Nanobody recognition of the molybdopterin synthase sulfur carrier subunit

The target was the molybdopterin synthase sulfur carrier subunit from Dictyostelia, and the binder was a nanobody.

Target sequence: MSTTDTTTDKPNTIEIKCLLFAKVKEMILGEHSKDDSVIVNLPANKCTTHQLISELKLKYPNISNLLDVCMVAVNLEYIDRSNDLEIKKRDEVAIIPPVSGG

Starting nanobody: EVQLQESGGGLVQAGGSLRLSCAASGRIDRSYIMGWFRQAPGKEREFVAEIFLLGDLTYYADSVKGRFTISRDNAKNTVYLQMNSLKPEDTAVYYCAAKRMFGGEYTYWGQGTQVTVSS

Predicted starting complex, target first:
């Protein structure tokens, strides 16, 4: 049986867990948070890396410029952010800002 | 399993420099983050610096920014901490540590190396 809640979701959406690091984590979760991730609901028919960034920018507009310079890793592989790649429900996604130019 | 061994500690005068090394053995790959922590006598262990093995991204405690540099050598499974402009308050046992990027807290620790900065 699917883990979908039957009463709170309207269209087909997929919950994507986004692991946050450094300045991104600080600005989204707070400096002292023990949490390290957020859940982002993406449309099942557009569950992609570009849609993920768009949803984060919508929810956290004050870090939109920071999100533009973050690297994104999916399943321990940095992606080319110019490509719009499918994300699956079980994928591990990380948003990693450049803290010292790496 | 992962084992970590620090080296390079010692006695140095204030203003001097020292480079610590951390050799990792076992299954360390790009899924790991490696870091340095330190513990001065009578104080709690504190974060110093960390490096993502996926892409060499780094993060530093405010107290060491601009003075310390973490780096690594992929060919040797070795992480370094270059410590410049050392101060007496940098005196501590320095620990190398490792964790999986998606695994939460640091789970692998070295035995520590003493750094003593004399005034």
């Amino acid at each position: 049986m699917s883990t979908t809640d039957t009463t709170t979701d309207k269209p087909n959406t997929i919950e994507i867990k986004c692991l946050l690091f450094a300045k991104v984590k600080e600005m989204i979760l707070g400096e002292h948070s023990k949490d390290d991730s957020v859940i982002v609901n993406l449309p099942a028919n557009k569950c992609t890396t570009h849609q993920l960034i768009s949803e984060l920018k919508l929810k956290y507009p004050n870090i939109s410029n920071l999100l533009d310079v973050c690297m994104v890793a999916v399943n321990l592989e940095y992606i080319d952010r110019s490509n719009d790649l499918e994300i699956k429900k079980r994928d591990e996604v990380a948003i990693i800002p450049p803290v010292s130019g790496g | 399993e992962v084992q970590l061994q620090e080296s390079g500690g010692g006695l140095v005068q204030a203003g001097g420099s020292l480079r610590l090394s951390c050799a990792a053995s076992g299954r360390i790959d790009r899924s790991y983050i490696m870091g340095w922590f330190r513990q001065a006598p009578g104080k709690e262990r504190e974060f110093v610096a960390e490096i993502f093995l996926l892409g060499d991204l780094t993060y530093y405690a405010d107290s060491v920014k601009g003075r310390f540099t973490i780096s690594r050598d992929n060919a040797k499974n070795t992480v370094y901490l270059q410590m410049n402009s050392l101060k007496p308050e940098d005196t501590a046992v320095y620990y190398c540590a490792a964790k999986r990027m998606f695994g939460g807290e640091y789970t692998y620790w070295g035995q520590g190396t003493q750094v003593t900065v004399s005034s």

Every structure and every binding effect described here was computed, and none was measured. Residues are numbered sequentially along each chain shown, not by an antibody scheme.

The first mutant carried R30Y, an edit in the nanobody's CDR1 loop. Incorporating R30Y was predicted to reduce affinity relative to the starting design, which was the first incumbent. The edit exchanged a long, positively charged side chain for an aromatic, uncharged one. Neither version was modelled in a reliable position against the target, so no contact could be compared and the loss stayed unexplained. R30 was kept.

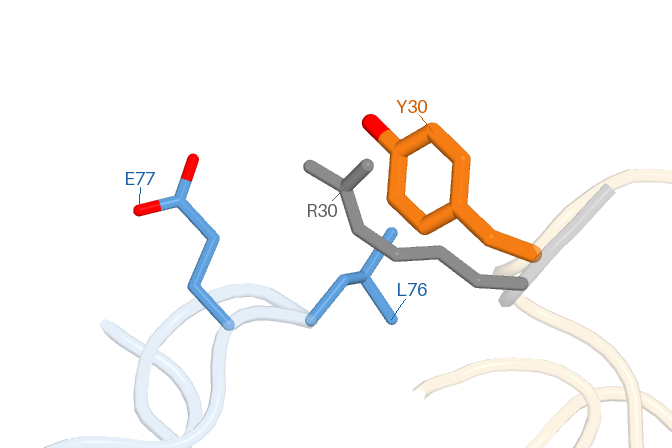
R30Y in close-up, with the old side chain in gray, the new one in orange and target residues L76 and E77 in blue. The close-ups each come from a single predicted structure, whose polar contacts are dashed; the description keeps to bonds found in a majority of the models.

The next mutant carried F52I, in the nanobody's CDR2 loop. For binding to the target, F52I was predicted to be beneficial. F52 had no dependable modelled placement in the starting design, whereas I52 rested against the target's F21, a loop residue. Isoleucine is hydrophobic but smaller than phenylalanine, and it probably suited the greasy surface of F21 better. This mutant became the incumbent, and I52 was carried forward.

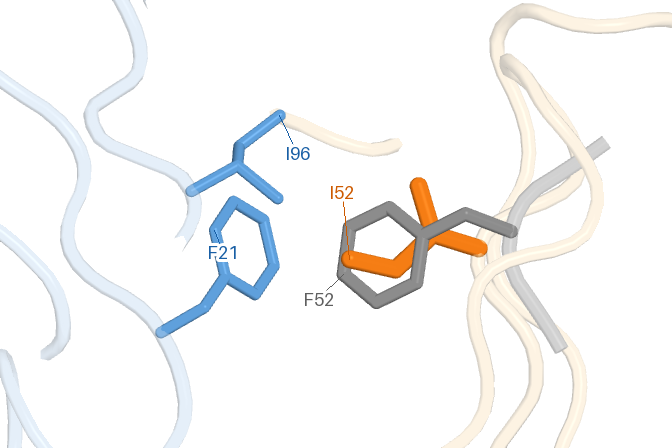
F52I in close-up, with target residues F21 and I96.

G55I followed, also in CDR2. Mutant G55I; the target binding was predicted to be greatly diminished. In the incumbent, G55 made only light contact with the target's Y78. With isoleucine there, the model no longer settled on a trustworthy arrangement of the complex. Glycine has no side chain and isoleucine has a bulky one, so crowding near Y78 is a reasonable inference. G55 was retained.

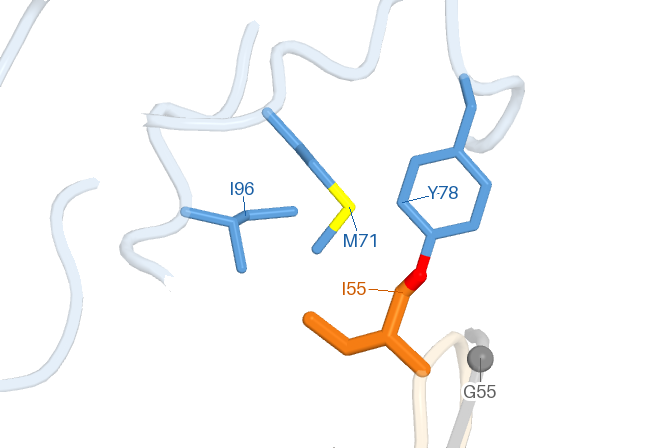
G55I in close-up, with target residues M71, Y78 and I96.

A double mutant then combined G55V with Y59F, both in CDR2. Introduced into the incumbent, G55V and Y59F together were predicted to produce a large loss in binding to the target. Before the edits, G55 lightly touched the target's Y78, while Y59 lay against A22 and P97 and its side chain hydrogen-bonded to the backbone of P97. Afterwards neither position had a reliable modelled contact. Valine, like isoleucine, adds bulk where glycine had none, but this mutant alone could not divide the loss between its two edits. Both were dropped.

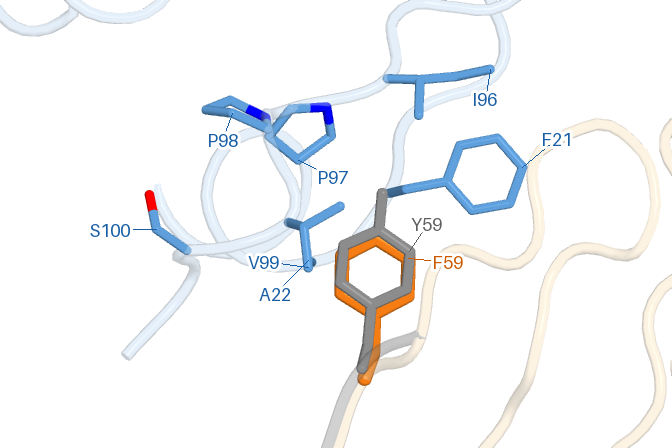
Y59F in close-up, from the mutant that also carried G55V, with target residues F21, A22, I96, P97, P98, V99 and S100.

Y59N tested the same CDR2 tyrosine with a small polar side chain. If Y59N was introduced, the predicted verdict for binding was impairment. Y59 had contacted the target's A22 and P97 and hydrogen-bonded to the backbone of P97. N59 kept only the contact with A22. Asparagine has no aromatic ring to lay against a proline, which probably explains part of the loss. Y59 stayed.

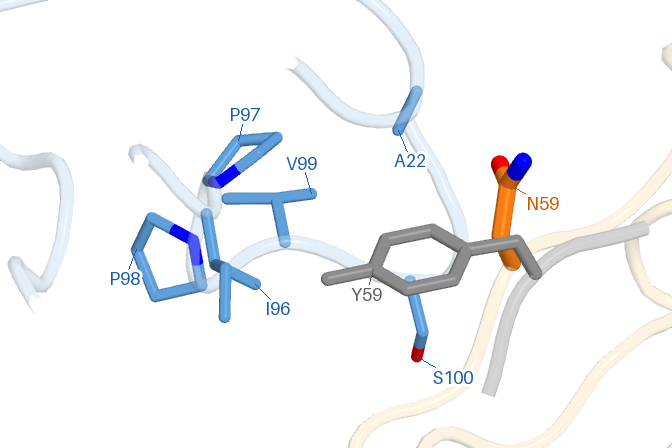
Y59N in close-up, with target residues A22, I96, P97, P98, V99 and S100.

The following mutant paired I33S in CDR1 with M101L in CDR3. Incorporating I33S and M101L together was predicted to reduce affinity. Both original residues lay against the target's F21. S33 kept only a faint contact there, while L101 still rested on F21. Serine is small and polar, a poor exchange for isoleucine beside an aromatic ring, so the contacts point towards I33S. The edits were never separated, however, and M101L could have contributed. The incumbent kept I33 and M101.

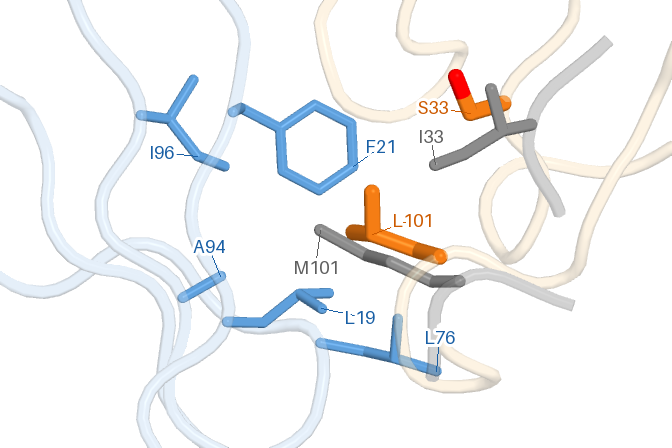
M101L and I33S in close-up, with target residues L19, F21, L76, A94 and I96.

Another double mutant joined R30K in CDR1 to I52L in CDR2. For binding to the target, R30K and I52L together were predicted to be beneficial. R30 had only grazed the target's L76. K30 hydrogen-bonded through its side chain to the backbone of L76 and formed a salt bridge with the target's E77, as suits a positive charge beside a negative one. I52 had rested on F21 alone, and L52 reached both F21 and I96. The new contacts at both positions fit the gain, but the share owed to each edit is unknown. This mutant became the incumbent, carrying K30 and L52 forward.

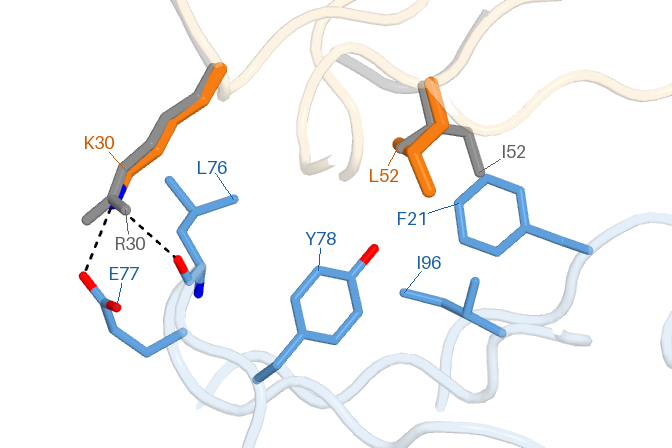
I52L and R30K in close-up, with target residues F21, L76, E77, Y78 and I96.

Next came L54W with L57D, both in CDR2. Mutant L54W and L57D; the target binding was predicted to be greatly diminished. L54 had sat against the target's L76 and Y78, with its backbone hydrogen-bonded to Y78, and L57 had lain against M71 in a strand. Neither replacement had a dependable modelled contact. Aspartate brings a negative charge to a hydrophobic place, and tryptophan is much larger than leucine. Either change could have done the damage, and this mutant could not tell them apart. Both leucines stayed.

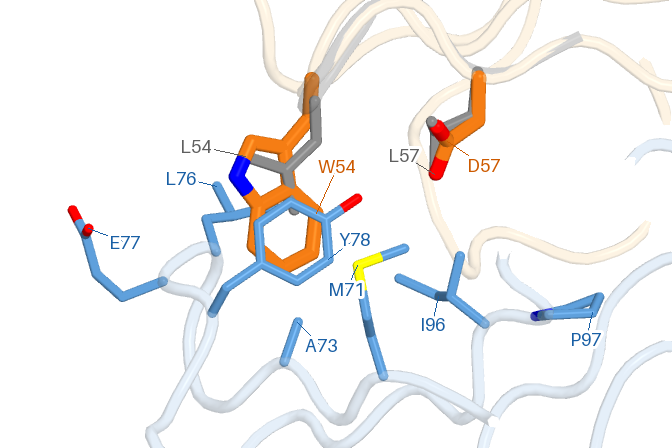
L54W and L57D in close-up, laid onto the earlier design's pose, with target residues M71, A73, L76, E77, Y78, I96 and P97.

L54G then changed position 54 alone. Introduced into the incumbent, L54G was predicted to produce a large loss in binding to the target. L54 had filled a place against the target's L76 and Y78 while its backbone hydrogen-bonded to Y78. Glycine offers no side chain to cover those residues, and no trustworthy arrangement remained in the model. The loss of hydrophobic surface is the likely reason. L54 was kept.

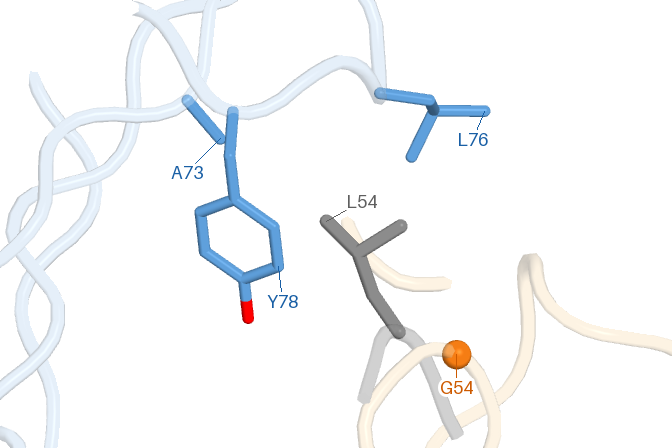
L54G in close-up, laid onto the earlier design's pose, with target residues A73, L76 and Y78.

L57P returned to the other CDR2 leucine. If L57P was introduced, the predicted verdict for binding was a large improvement. L57 had rested on the target's M71, and P57 rested on I96 instead. Contacts also appeared nearby: the nanobody's T58 formed a backbone-to-backbone hydrogen bond with the target's S100, and Y60 settled against G101 and G102. Proline is more rigid than leucine, and it may have held this stretch in a shape that favored the target's tail. The mutant became the incumbent, with P57 carried forward.

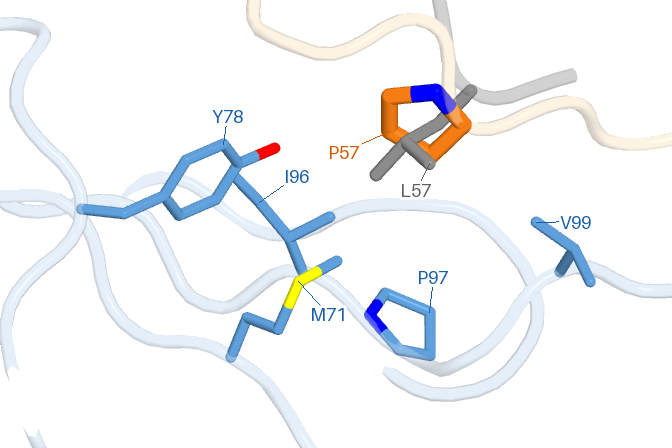
L57P in close-up, with target residues M71, Y78, I96, P97 and V99.

L54Y brought an aromatic side chain to position 54. Incorporating L54Y was predicted to reduce affinity greatly. The incumbent's L54 still contacted the target's L76 and Y78 and hydrogen-bonded to Y78 through its backbone. With tyrosine, no reliable contact was modelled. Tyrosine is larger than leucine and carries a polar hydroxyl, so it probably did not fit the space that leucine had occupied. L54 remained.

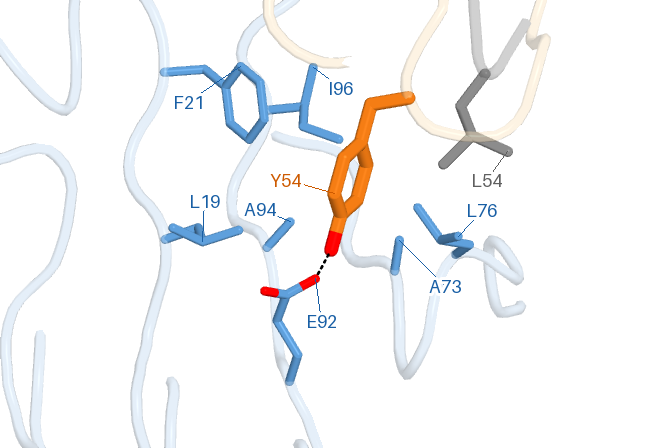
L54Y in close-up, with target residues L19, F21, A73, L76, E92, A94 and I96.

K99Y replaced a lysine in the CDR3 loop. For binding to the target, K99Y was predicted to be strongly detrimental. K99 had formed a salt bridge with the target's D36, and Y99 found no steady partner. Tyrosine has no positive charge to answer the aspartate, which is the simplest explanation. At the other side of the site, the nanobody's Y60 also lost its backbone hydrogen bond to S100 and its contact with G102, so the effect may not have been purely local. K99 was retained.

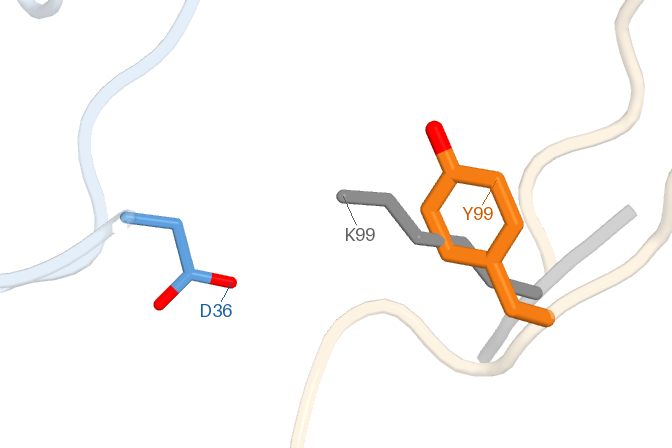
K99Y in close-up, with target residue D36.

Y59P put a proline at the CDR2 tyrosine. Mutant Y59P; the target binding was predicted to be greatly diminished. Y59 had lain against the target's A22 and P97 and hydrogen-bonded to the backbone of P97. Proline has neither an aromatic ring nor a hydroxyl, and no dependable arrangement survived in the model. Losing the broad aromatic surface probably mattered. Y59 stayed in the incumbent.

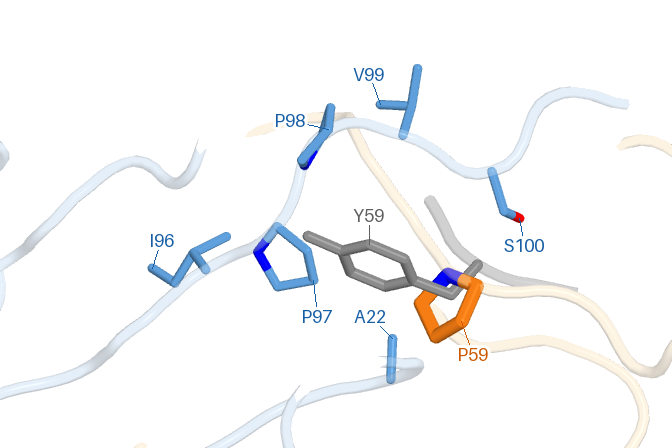
Y59P in close-up, laid onto the earlier design's pose, with target residues A22, I96, P97, P98, V99 and S100.

Y59F, seen earlier beside G55V, was then tested alone. Introduced into the incumbent, Y59F was predicted to produce no net change in binding to the target. F59 kept the contacts with the target's A22 and P97 and added I96, but it lacked the hydroxyl and so lost the hydrogen bond to the backbone of P97. The nanobody's Y60 also lost its contacts with G101 and G102. Gains and losses may have roughly cancelled. The result suggests that the aromatic ring matters more here than the hydroxyl. The incumbent kept Y59.

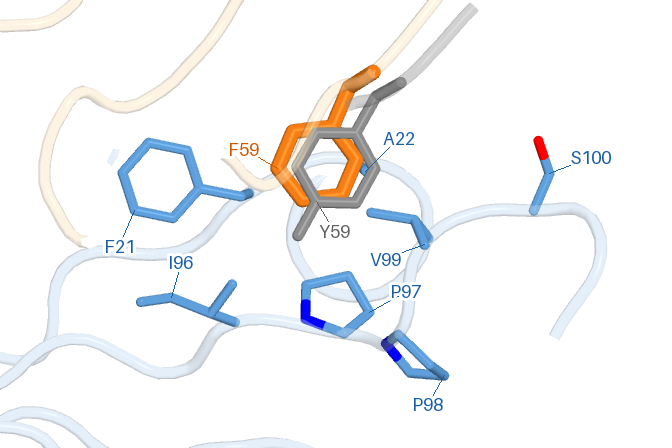
Y59F in close-up, with target residues F21, A22, I96, P97, P98, V99 and S100.

F102Y added a hydroxyl to a CDR3 phenylalanine. If F102Y was introduced, the predicted verdict for binding was impairment. F102 had contacted the target's L19, L76, E92, V93 and A94. Y102 kept L19, L76 and E92 but lost V93 and A94. The added polar group probably sat poorly in such a largely hydrophobic setting. F102 was kept.

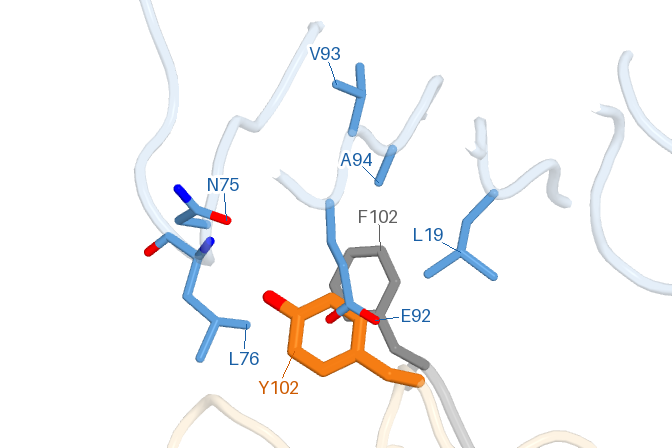
F102Y in close-up, with target residues L19, N75, L76, E92, V93 and A94.

P57G tested the CDR2 proline against the most flexible residue. Incorporating P57G was predicted to reduce affinity. P57 had rested on the target's I96, whereas G57 only brushed F21 and V99, and the whole nanobody shifted in the model. T58 lost its backbone hydrogen bond with S100, and Y59 gave up P97 for a hydrogen bond to E26. K99 came close to the target's K25, a like charge. Glycine's flexibility and missing side chain both fit the loss. P57 stayed.

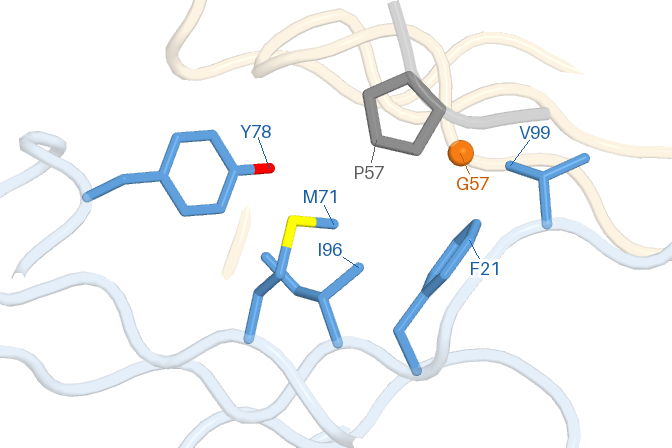
P57G in close-up, with target residues F21, M71, Y78, I96 and V99.

G104H placed a large ring in CDR3. For binding to the target, G104H was predicted to be detrimental. Both G104 and H104 touched the target's D36 only lightly, so the contacts do not explain the loss. G104 was kept.

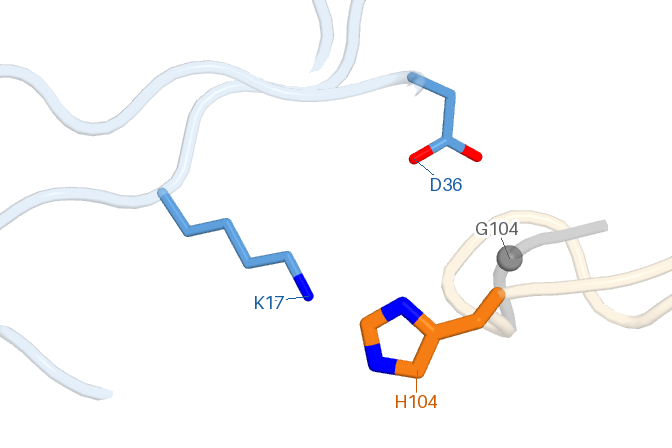
G104H in close-up, with target residues K17 and D36.

The best design overall was therefore the mutant that introduced L57P. It differed from the starting nanobody by R30K, F52L and L57P, and its predicted binding was far better.

Final nanobody: EVQLQESGGGLVQAGGSLRLSCAASGRIDKSYIMGWFRQAPGKEREFVAEILLLGDPTYYADSVKGRFTISRDNAKNTVYLQMNSLKPEDTAVYYCAAKRMFGGEYTYWGQGTQVTVSS

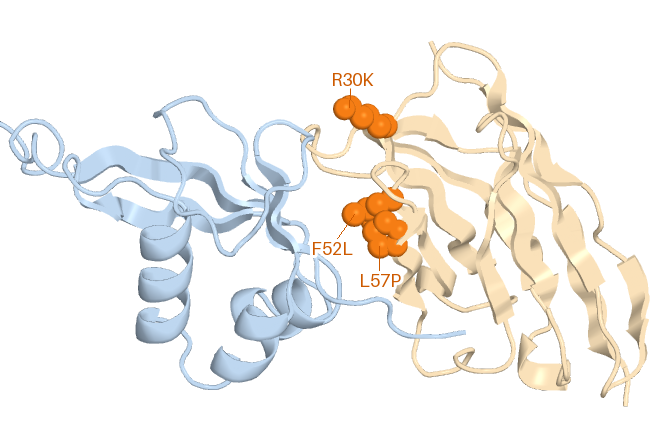
The whole final complex, with the target in pale blue, the nanobody in pale orange and the side chains that differ from the start as orange spheres.

The predictions favor a binder that covers the target's hydrophobic patch with closely fitted side chains and pairs with its tail through the backbone. In CDR2, position 54 called for leucine against L76 and Y78: glycine and tyrosine each lost heavily, as did tryptophan in company with L57D. Position 52 favored a branched aliphatic side chain near F21 and I96. Isoleucine improved on phenylalanine, and leucine did better still, though it arrived with R30K. Position 57 favored proline over both leucine and glycine, apparently because it helps the neighboring residues meet S100, G101 and G102. Position 59 needed an aromatic ring against A22 and P97, with tyrosine and phenylalanine about equal, while asparagine and proline fell short. Position 55 seemed to need glycine, since isoleucine alone and valine beside Y59F both lost heavily.

In CDR3, a positive charge at position 99 suited D36, and F102 was better left without a hydroxyl among L19, L76, V93 and A94. G104 was best left alone, for reasons the contacts do not show. In CDR1, I33 offered useful hydrophobic cover for F21, although its serine variant was tested only together with M101L. Lysine at position 30 probably helped by reaching the backbone of L76, but its effect was never separated from that of leucine at 52. What to avoid, by these predictions, is bulk at position 55, a poorly fitting side chain at 54, flexibility at 57, and polar groups set against the hydrophobic patch.